User: I have an antibody Fv designed against the Fe2OG dioxygenase domain of the procollagen lysyl hydroxylase and glycosyltransferase from Acanthamoeba polyphaga mimivirus.

Target: DINLAFVVKYDMERQSELAPHHDSSTYTLNIALNEYGKEYTAGGCEFIRHKFIWQGQKVGYATIHAGKLLAYHRALPITSGKRYILVSFVN

Starting design: VH: EVQLVQSGAEVKKPGASVKVSCKASGYTFTVSLMHWVRQAPGQGLEWIGYIFPSYGIKTYRRKFQGRVTMTADTSTSTVYMELSSLRSEDTAVYYCARLTISSGELYLDYWGQGTLVTVSS VL: DVQVTQSPSSLSASVGDRVTITCRSSQSIDNHNVVNDLSWYLHKPGKAPQLLIYEVSNRASGVPDRFSGSGSGTDFTLTISSLQPEDFATYYCQQNHGLQLTFGQGTKVEIK

Computed backbone of the complex, before any changes:
């Protein structure tokens, strides 16, 4: 079941990235709300233990990853525009 | 030419349920969130919750938790809000409103015409 | 739950007057990670609400420049610099915290 859902905003004036962390959820769903390349550049999500970067997520599409210690990750900095994602924590 | 067209007025007795529909057109339904807001007579606007149709992701205001259910039918681009165990205090105009991202900003830009729900014995 | 309080609840003013409406939230908009935003809406009888101001101070498309917003933290203000006949309406501030919305009680602006 979905326990919490919220929108995260990245922009050049306040916050363009997010430091490495892990989520408290069992699973985390990330849904892109605006268009890579057109509305923002760069960004993405780096999964540090897996050395994997997901970038260019298509609007309306979700990535799903484990929460907690299994998926230590960070938001990579955007270089222009504003990026919005919907984050849903599932337990 | 975004349009949100809601179902017609309803009259209900206390304890019943009501299901209001909101049919969307003119945009990509599956990638936008739909909020529900109501206004009781003589009162201000009150947020009820939202649904993200593609994923069935929903959040309800705590006051309505347990009495409200939001669903979506992506094949008809329609969202529904059902409120159960109706009380006279639930008499209100109910609005659907689309969350939009415009110029990188997030707000409710298009609203349905409103649906009057009257709860009376 | 976030609580949002507007003042005054109503006011009467003449065309040309400067009108100020205030909004106070129980939760600061200083949270960096989650969308936390303050908007203003106009609502006329028989019509759906209309967005005026988003992100505290930005006018929505088509909104006249006589409308301005300001504030930070928990205290916010909508100002109408020169009230026009079409501006009588009820005005609502609205805090968006992670897509959970809270409206103020509304401020009814009546033309004398």
């Amino acid at each position: 079941d979905i326990n919490l859902a919220f929108v995260v905003k990245y922009d050049m004036e306040r916050q363009s990235e997010l430091a490495p962390h892990h989520d408290s959820s069992t699973y985390t769903l990330n849904i892109a709300l605006n268009e890579y390349g057109k509305e923002y550049t760069a960004g993405g999500c780096e999964f540090i233990r897996h050395k994997f970067i997901w970038q260019g997520q298509k609007v309306g599409y979700a990535t799903i990853h484990a929460g907690k210690l299994l998926a230590y990750h960070r938001a990579l900095p955007i270089t222009s525009g504003k990026r919005y994602i919907l984050v849903s924590f599932v337990n | 030419e975004v349009q949100l067209v809601q179902s017609g007025a309803e009259v209900k007795k206390p304890g019943a349920s009501v299901k209001v529909s909101c049919k969307a057109s003119g945009y990509t339904f599956t990638v936008s969130l739909m909020h529900w807001v109501r206004q009781a007579p003589g009162q201000g606007l009150e947020w009820i919750g939202y649904i993200f149709p593609s994923y069935g992701i929903k959040t309800y205001r705590r006051k309505f938790q347990g009495r409200v259910t939001m669903t979506a039918d992506t094949s008809t681009s329609t969202v529904y809000m059902e409120l159960s165990s109706l009380r006279s205090e639930d008499t209100a105009v109910y609005y659907c409103a689309r969350l939009t991202i415009s110029s990188g900003e997030l707000y409710l830009d298009y609203w349905g015409q409103g649906t009057l729900v009257t709860v009376s014995s | 739950d976030v609580q949002v309080t507007q003042s005054p609840s109503s006011l009467s003013a003449s065309v040309g007057d400067r009108v100020t409406i205030t909004c106070r939230s129980s939760q600061s908009i200083d949270n960096h990670n989650v969308v936390n935003d303050l908007s203003w809406y106009l609502h006329k009888p028989g019509k759906a609400p209309q967005l005026l101001i988003y992100e505290v101070s930005n006018r929505a498309s088509g909104v006249p420049d006589r409308f301005s917003g300001s504030g930070s933290g928990t205290d916010f203000t909508l100002t109408i610099s020169s009230l026009q006949p079409e501006d009588f309406a009820t005005y609502y501030c609205q805090q968006n915290h992670g897509l959970q919305l809270t409206f103020g009680q509304g401020t009814k602006v009546e033309i004398k």

How does the design sit on the target?

Reply: Every structure and binding outcome here is computed by a prediction model, not measured. H: and L: mark the antibody's heavy and light chains, target residues have no prefix, and numbering is sequential along each chain.

The antibody covers several strands and their neighbouring loops. In CDR-H2, H:F52 rests against I31 and L86, H:Y55 against I31 and A62, and H:I57 against I2. CDR-H3 reaches V7, L33, N34 and Y84. In the light chain, L:V35 pairs backbone to backbone with V7, L:L99 also contacts V7, and L:E55 forms a salt bridge with K9.

User: The first round is H:F52->I. Does it tighten or loosen the modelled complex?

Reply: Neither; predicted binding is about the same. The replacement trades the ring against I31 and L86 for a smaller, branched hydrophobic group. No reliable pose emerges, so its contacts are unknown. The starting design remains the current lead.

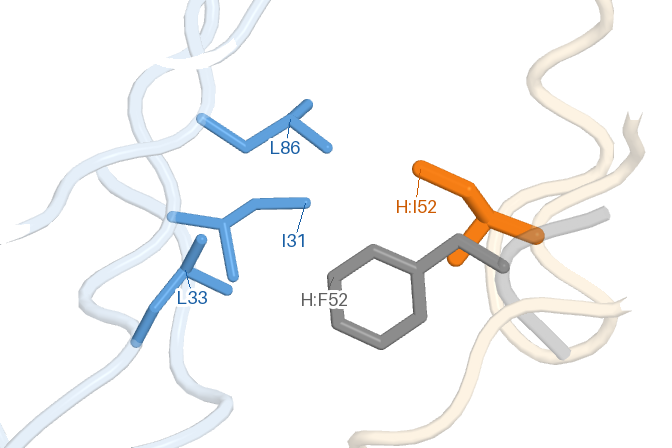
H:F52->I beside I31, L33 and L86, with the old side chain gray, the new one orange and target residues blue. The close-ups each come from a single predicted structure, whose polar contacts are dashed; only those that persist from model to model count as bonds in the text.

User: Could L:N33->M with L:L99->F weaken the interaction, or strengthen it?

Reply: The pair likely weakens it and is dropped. L:N33 in CDR-L1 only grazes V7, V8, K9, Q15 and L18, while L:L99 in CDR-L3 sits against V7. The variant cannot be placed with confidence, so contacts don't explain the loss, and neither replacement can be blamed alone.

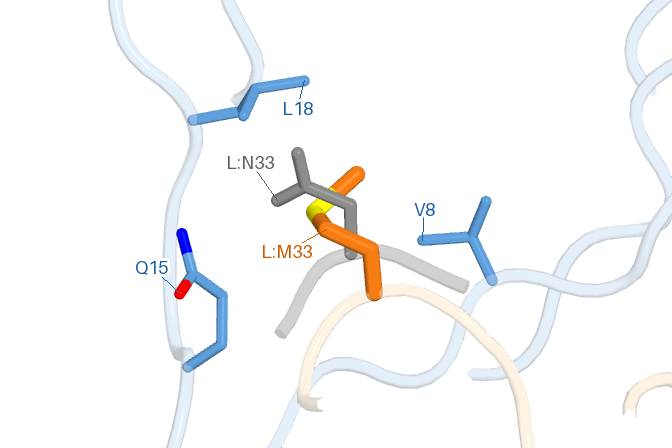
L:N33->M near V8, Q15 and L18.

User: Does H:Y50->V improve complementarity at the interface?

Reply: Yes, predicted binding improves slightly, making this the current lead. H:Y50 in CDR-H2 hardly reaches A5, and valine has no stable target contact. Elsewhere, L:N33 gains a backbone hydrogen bond to Q15, and L:L99 gains contact with A5. Removing a bulky ring that contributes little may let its neighbours settle closer.

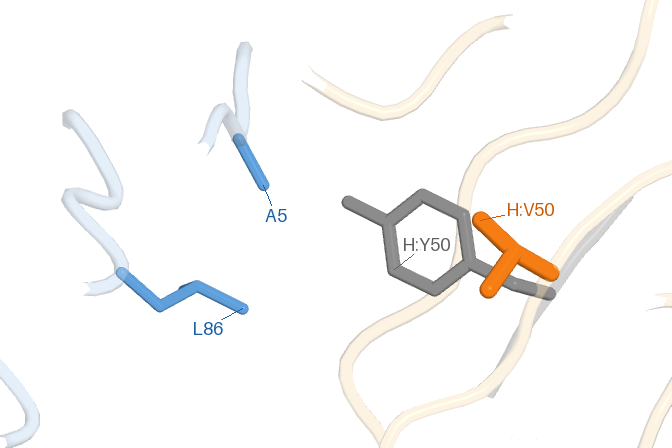
H:Y50->V with A5 and L86.

User: Is binding gained or reduced with H:F52->Y and L:N33->Y together?

Reply: Gained, in the prediction, and both carry forward. H:F52 touches I31 in the current lead, whereas tyrosine spans I31, L33 and L86. L:Y33 keeps the backbone hydrogen bonds to K9 and Q15, gives up asparagine's side-chain bond to Q15, and adds packing against V8 and L18. H:I57 also picks up L29. Both rings plausibly cover more hydrophobic surface, though their contributions can't be separated.

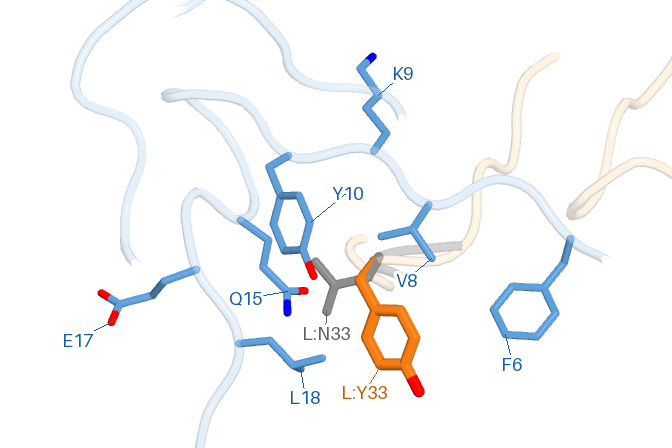
L:N33->Y among F6, V8, K9, Q15 and L18.

User: What's the likely effect of H:I57->Y?

Reply: Likely a loss in binding, so isoleucine stays. It lies against L29 and L86; tyrosine keeps L86 but exchanges L29 for I2 and A5. Nearby, H:Y55 gains I2 and L29 while losing its contact with A62 and its hydrogen bond to the G60 backbone. The larger ring may be displacing its own loop from a better arrangement.

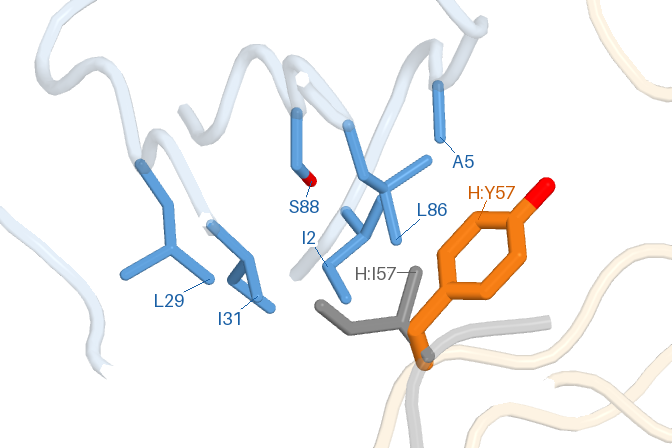
H:I57->Y near I2, A5, L29 and L86.

User: In the model, does L:L99->M tighten or loosen the complex?

Reply: It tightens the modelled complex and joins the current lead. Leucine touches A5, F6, V7 and L86, and methionine only V7. The gains appear in the heavy chain: H:I57 reaches L4, and H:K58 forms backbone-to-backbone hydrogen bonds with I2 and L4. A flexible, unbranched side chain may leave room for the target's N-terminal stretch to pair with CDR-H2. A residue's own contacts can thus be a poor guide to its value.

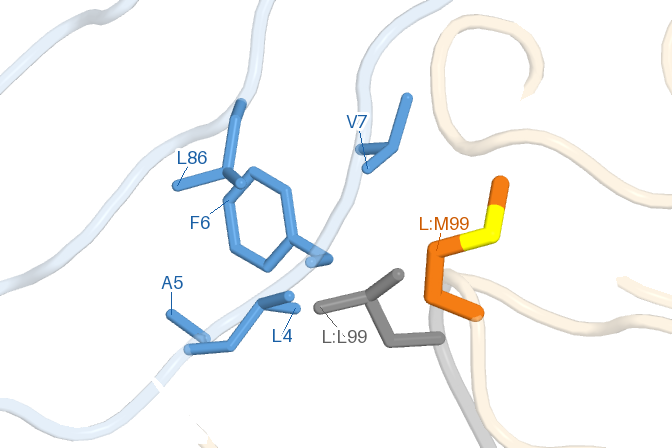
L:L99->M with L4, A5, F6, V7 and L86.

User: Could L:D37->Y strengthen or weaken the interaction?

Reply: It likely weakens it greatly and is not kept. L:D37 lies at the edge of contact with K9 and R14, and tyrosine finds no lasting partner. CDR-L1 gains contacts with R14, but H:I57 loses I2, L4 and L29. Aspartate's negative charge may suit these positive neighbours even without close contact, or the added bulk may disturb the fit.

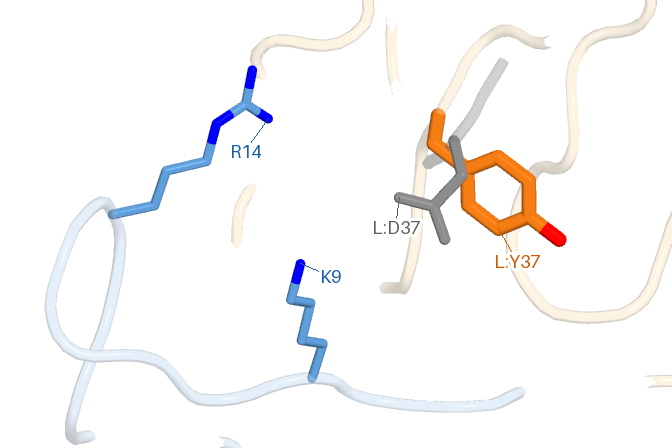
L:D37->Y near K9 and R14.

User: Does L:V35->F improve the fit to the target?

Reply: No, predicted binding is essentially unchanged, and valine stays. Both residues touch V7, K9 and Y84 and make the backbone bond with V7, which needs no particular side chain. Gains elsewhere, including H:E105 against K82, may be offset by L:Y33 losing its contacts with V8 and L18 and its backbone bond with K9.

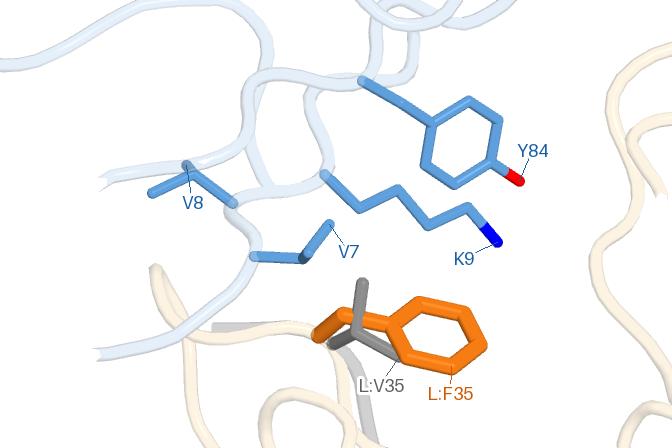
L:V35->F beside V7, V8, K9 and Y84.

User: Is binding gained or reduced with H:G104->Y plus L:M99->I?

Reply: Reduced, according to the model, so neither is kept. In CDR-H3, tyrosine retains glycine's backbone bond to Y84, adds a hydrogen bond to the K38 backbone, and leans on E39 and K82. Isoleucine touches A5 and F6 instead of V7. Meanwhile H:I57 loses I2, L4 and L29, which may outweigh the new contacts. Either replacement could be responsible.

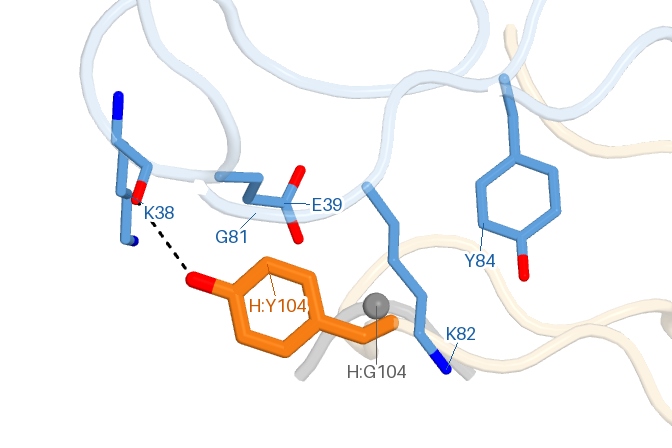
H:G104->Y with K38, E39, K82 and Y84.

User: What should I expect from H:G56->F?

Reply: Likely no real change in binding, and the current lead stands. Glycine and phenylalanine both just skim I2, so the ring seems to find little to bury itself against. Hydrogen bonds appear elsewhere, to A62, E39 and R14, without a clear benefit.

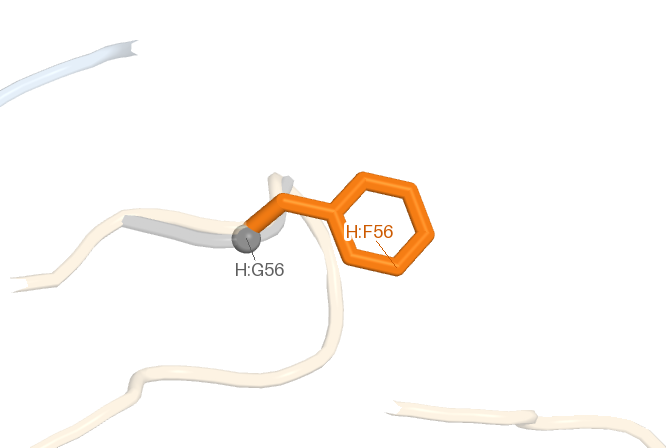
H:G56->F, with no target residue close enough to be drawn.

User: Do H:V50->Y and L:M99->L together tighten or loosen the modelled complex?

Reply: They loosen it sharply in the prediction and are discarded. Both restore starting residues. Valine's faint contact with L4 becomes tyrosine's faint contact with A5, and leucine touches L86 as well as V7. The pose shifts, with H:Y52 losing L33 and H:I57 losing I2 and L4. This agrees with the earlier rounds in which valine and methionine each help separately.

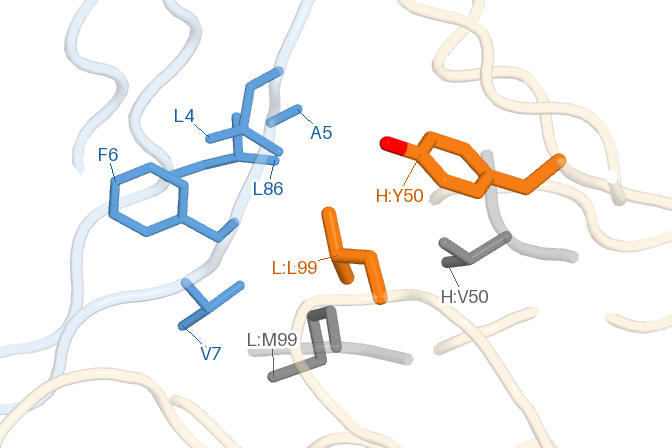
L:M99->L and H:V50->Y around L4, A5, F6, V7 and L86.

User: Could H:Y52->W make the interaction weaker or stronger?

Reply: It likely makes it much weaker, so tyrosine stays. H:Y52 fits against I31, L33 and L86, and tryptophan's double ring may be too large for that space. This is only an inference, since the variant has no dependable pose.

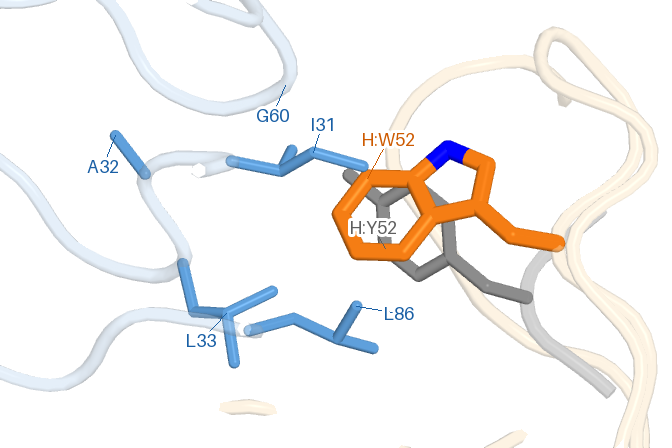
H:Y52->W near I31, L33, G60 and L86.

User: Does H:Y52->L with H:S102->T improve complementarity?

Reply: No, predicted binding worsens, and both are dropped. Leucine keeps I31 but loses L33 and L86, and H:K58 loses its backbone bond with I2. Neither serine nor threonine at H:102 holds a target contact. Leucine's shorter reach is a plausible cause, but it isn't tested alone, and isoleucine here roughly matches phenylalanine in the starting design.

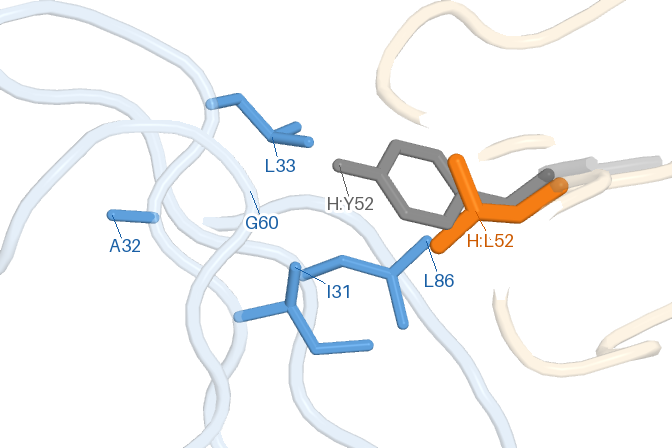
H:Y52->L near I31, L33, G60 and L86.

User: Is binding gained or reduced with H:G56->S?

Reply: Neither; computed binding is about the same, and glycine stays. Serine, like glycine, only brushes I2. H:I57 loses L29, H:I101 loses N34, and L:E55 loses a salt bridge with K82. The contacts don't explain why this costs so little.

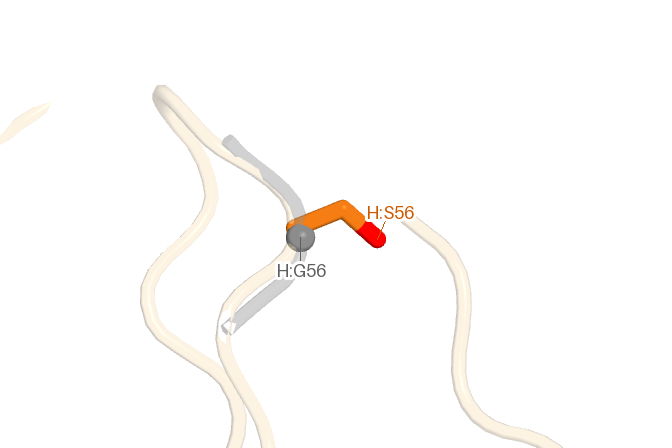
H:G56->S, with no target residue near enough to be drawn.

User: Which design is best overall?

Reply: The one carrying H:Y50->V, H:F52->Y, L:N33->Y and L:L99->M. It is predicted to bind far better than the start, with moderate confidence in the modelled interface.

Final design: VH: EVQLVQSGAEVKKPGASVKVSCKASGYTFTVSLMHWVRQAPGQGLEWIGVIYPSYGIKTYRRKFQGRVTMTADTSTSTVYMELSSLRSEDTAVYYCARLTISSGELYLDYWGQGTLVTVSS VL: DVQVTQSPSSLSASVGDRVTITCRSSQSIDNHYVVNDLSWYLHKPGKAPQLLIYEVSNRASGVPDRFSGSGSGTDFTLTISSLQPEDFATYYCQQNHGMQLTFGQGTKVEIK

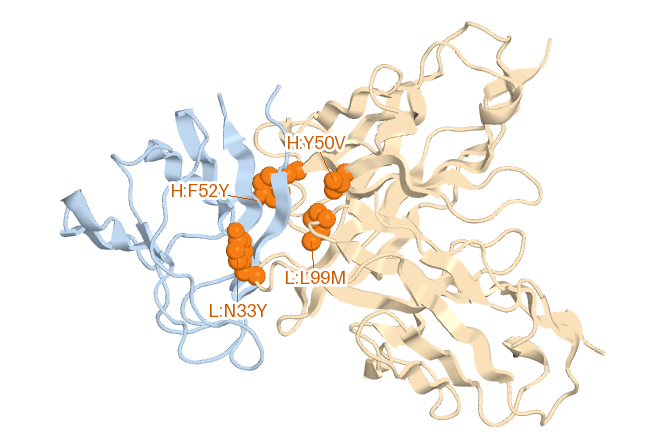
The whole final complex, with the target pale blue, the binder pale orange and side chains that differ from the start as orange spheres.

User: What does this target want from a binder?

Reply: The predictions favor hydrophobic packing combined with backbone pairing. Tyrosines, introduced together, suit H:52 against I31, L33 and L86, and L:33 against F6, V8, Q15 and L18. H:Y55 covers I31 and A62, while H:57 prefers isoleucine to tyrosine among I2, L4, L29 and L86. Backbone hydrogen bonds join H:K58 to I2 and L4, L:V35 to V7, and L:Y33 to K9. CDR-H3 gathers around Y84, and the acidic L:E55 and H:E105 meet the target's lysines.

The predictions also favor leaving room, with a small valine at H:50 and a flexible methionine at L:99. They argue against tryptophan at H:52 and tyrosine at H:50, H:57 or L:37, where the original aspartate lies near K9 and R14. Phenylalanine or isoleucine at L:99, methionine at L:33, leucine at H:52, threonine at H:102 and tyrosine at H:104 are suspect only as members of losing pairs. The replacements tried at H:56 and L:35 are tolerated but offer no predicted gain.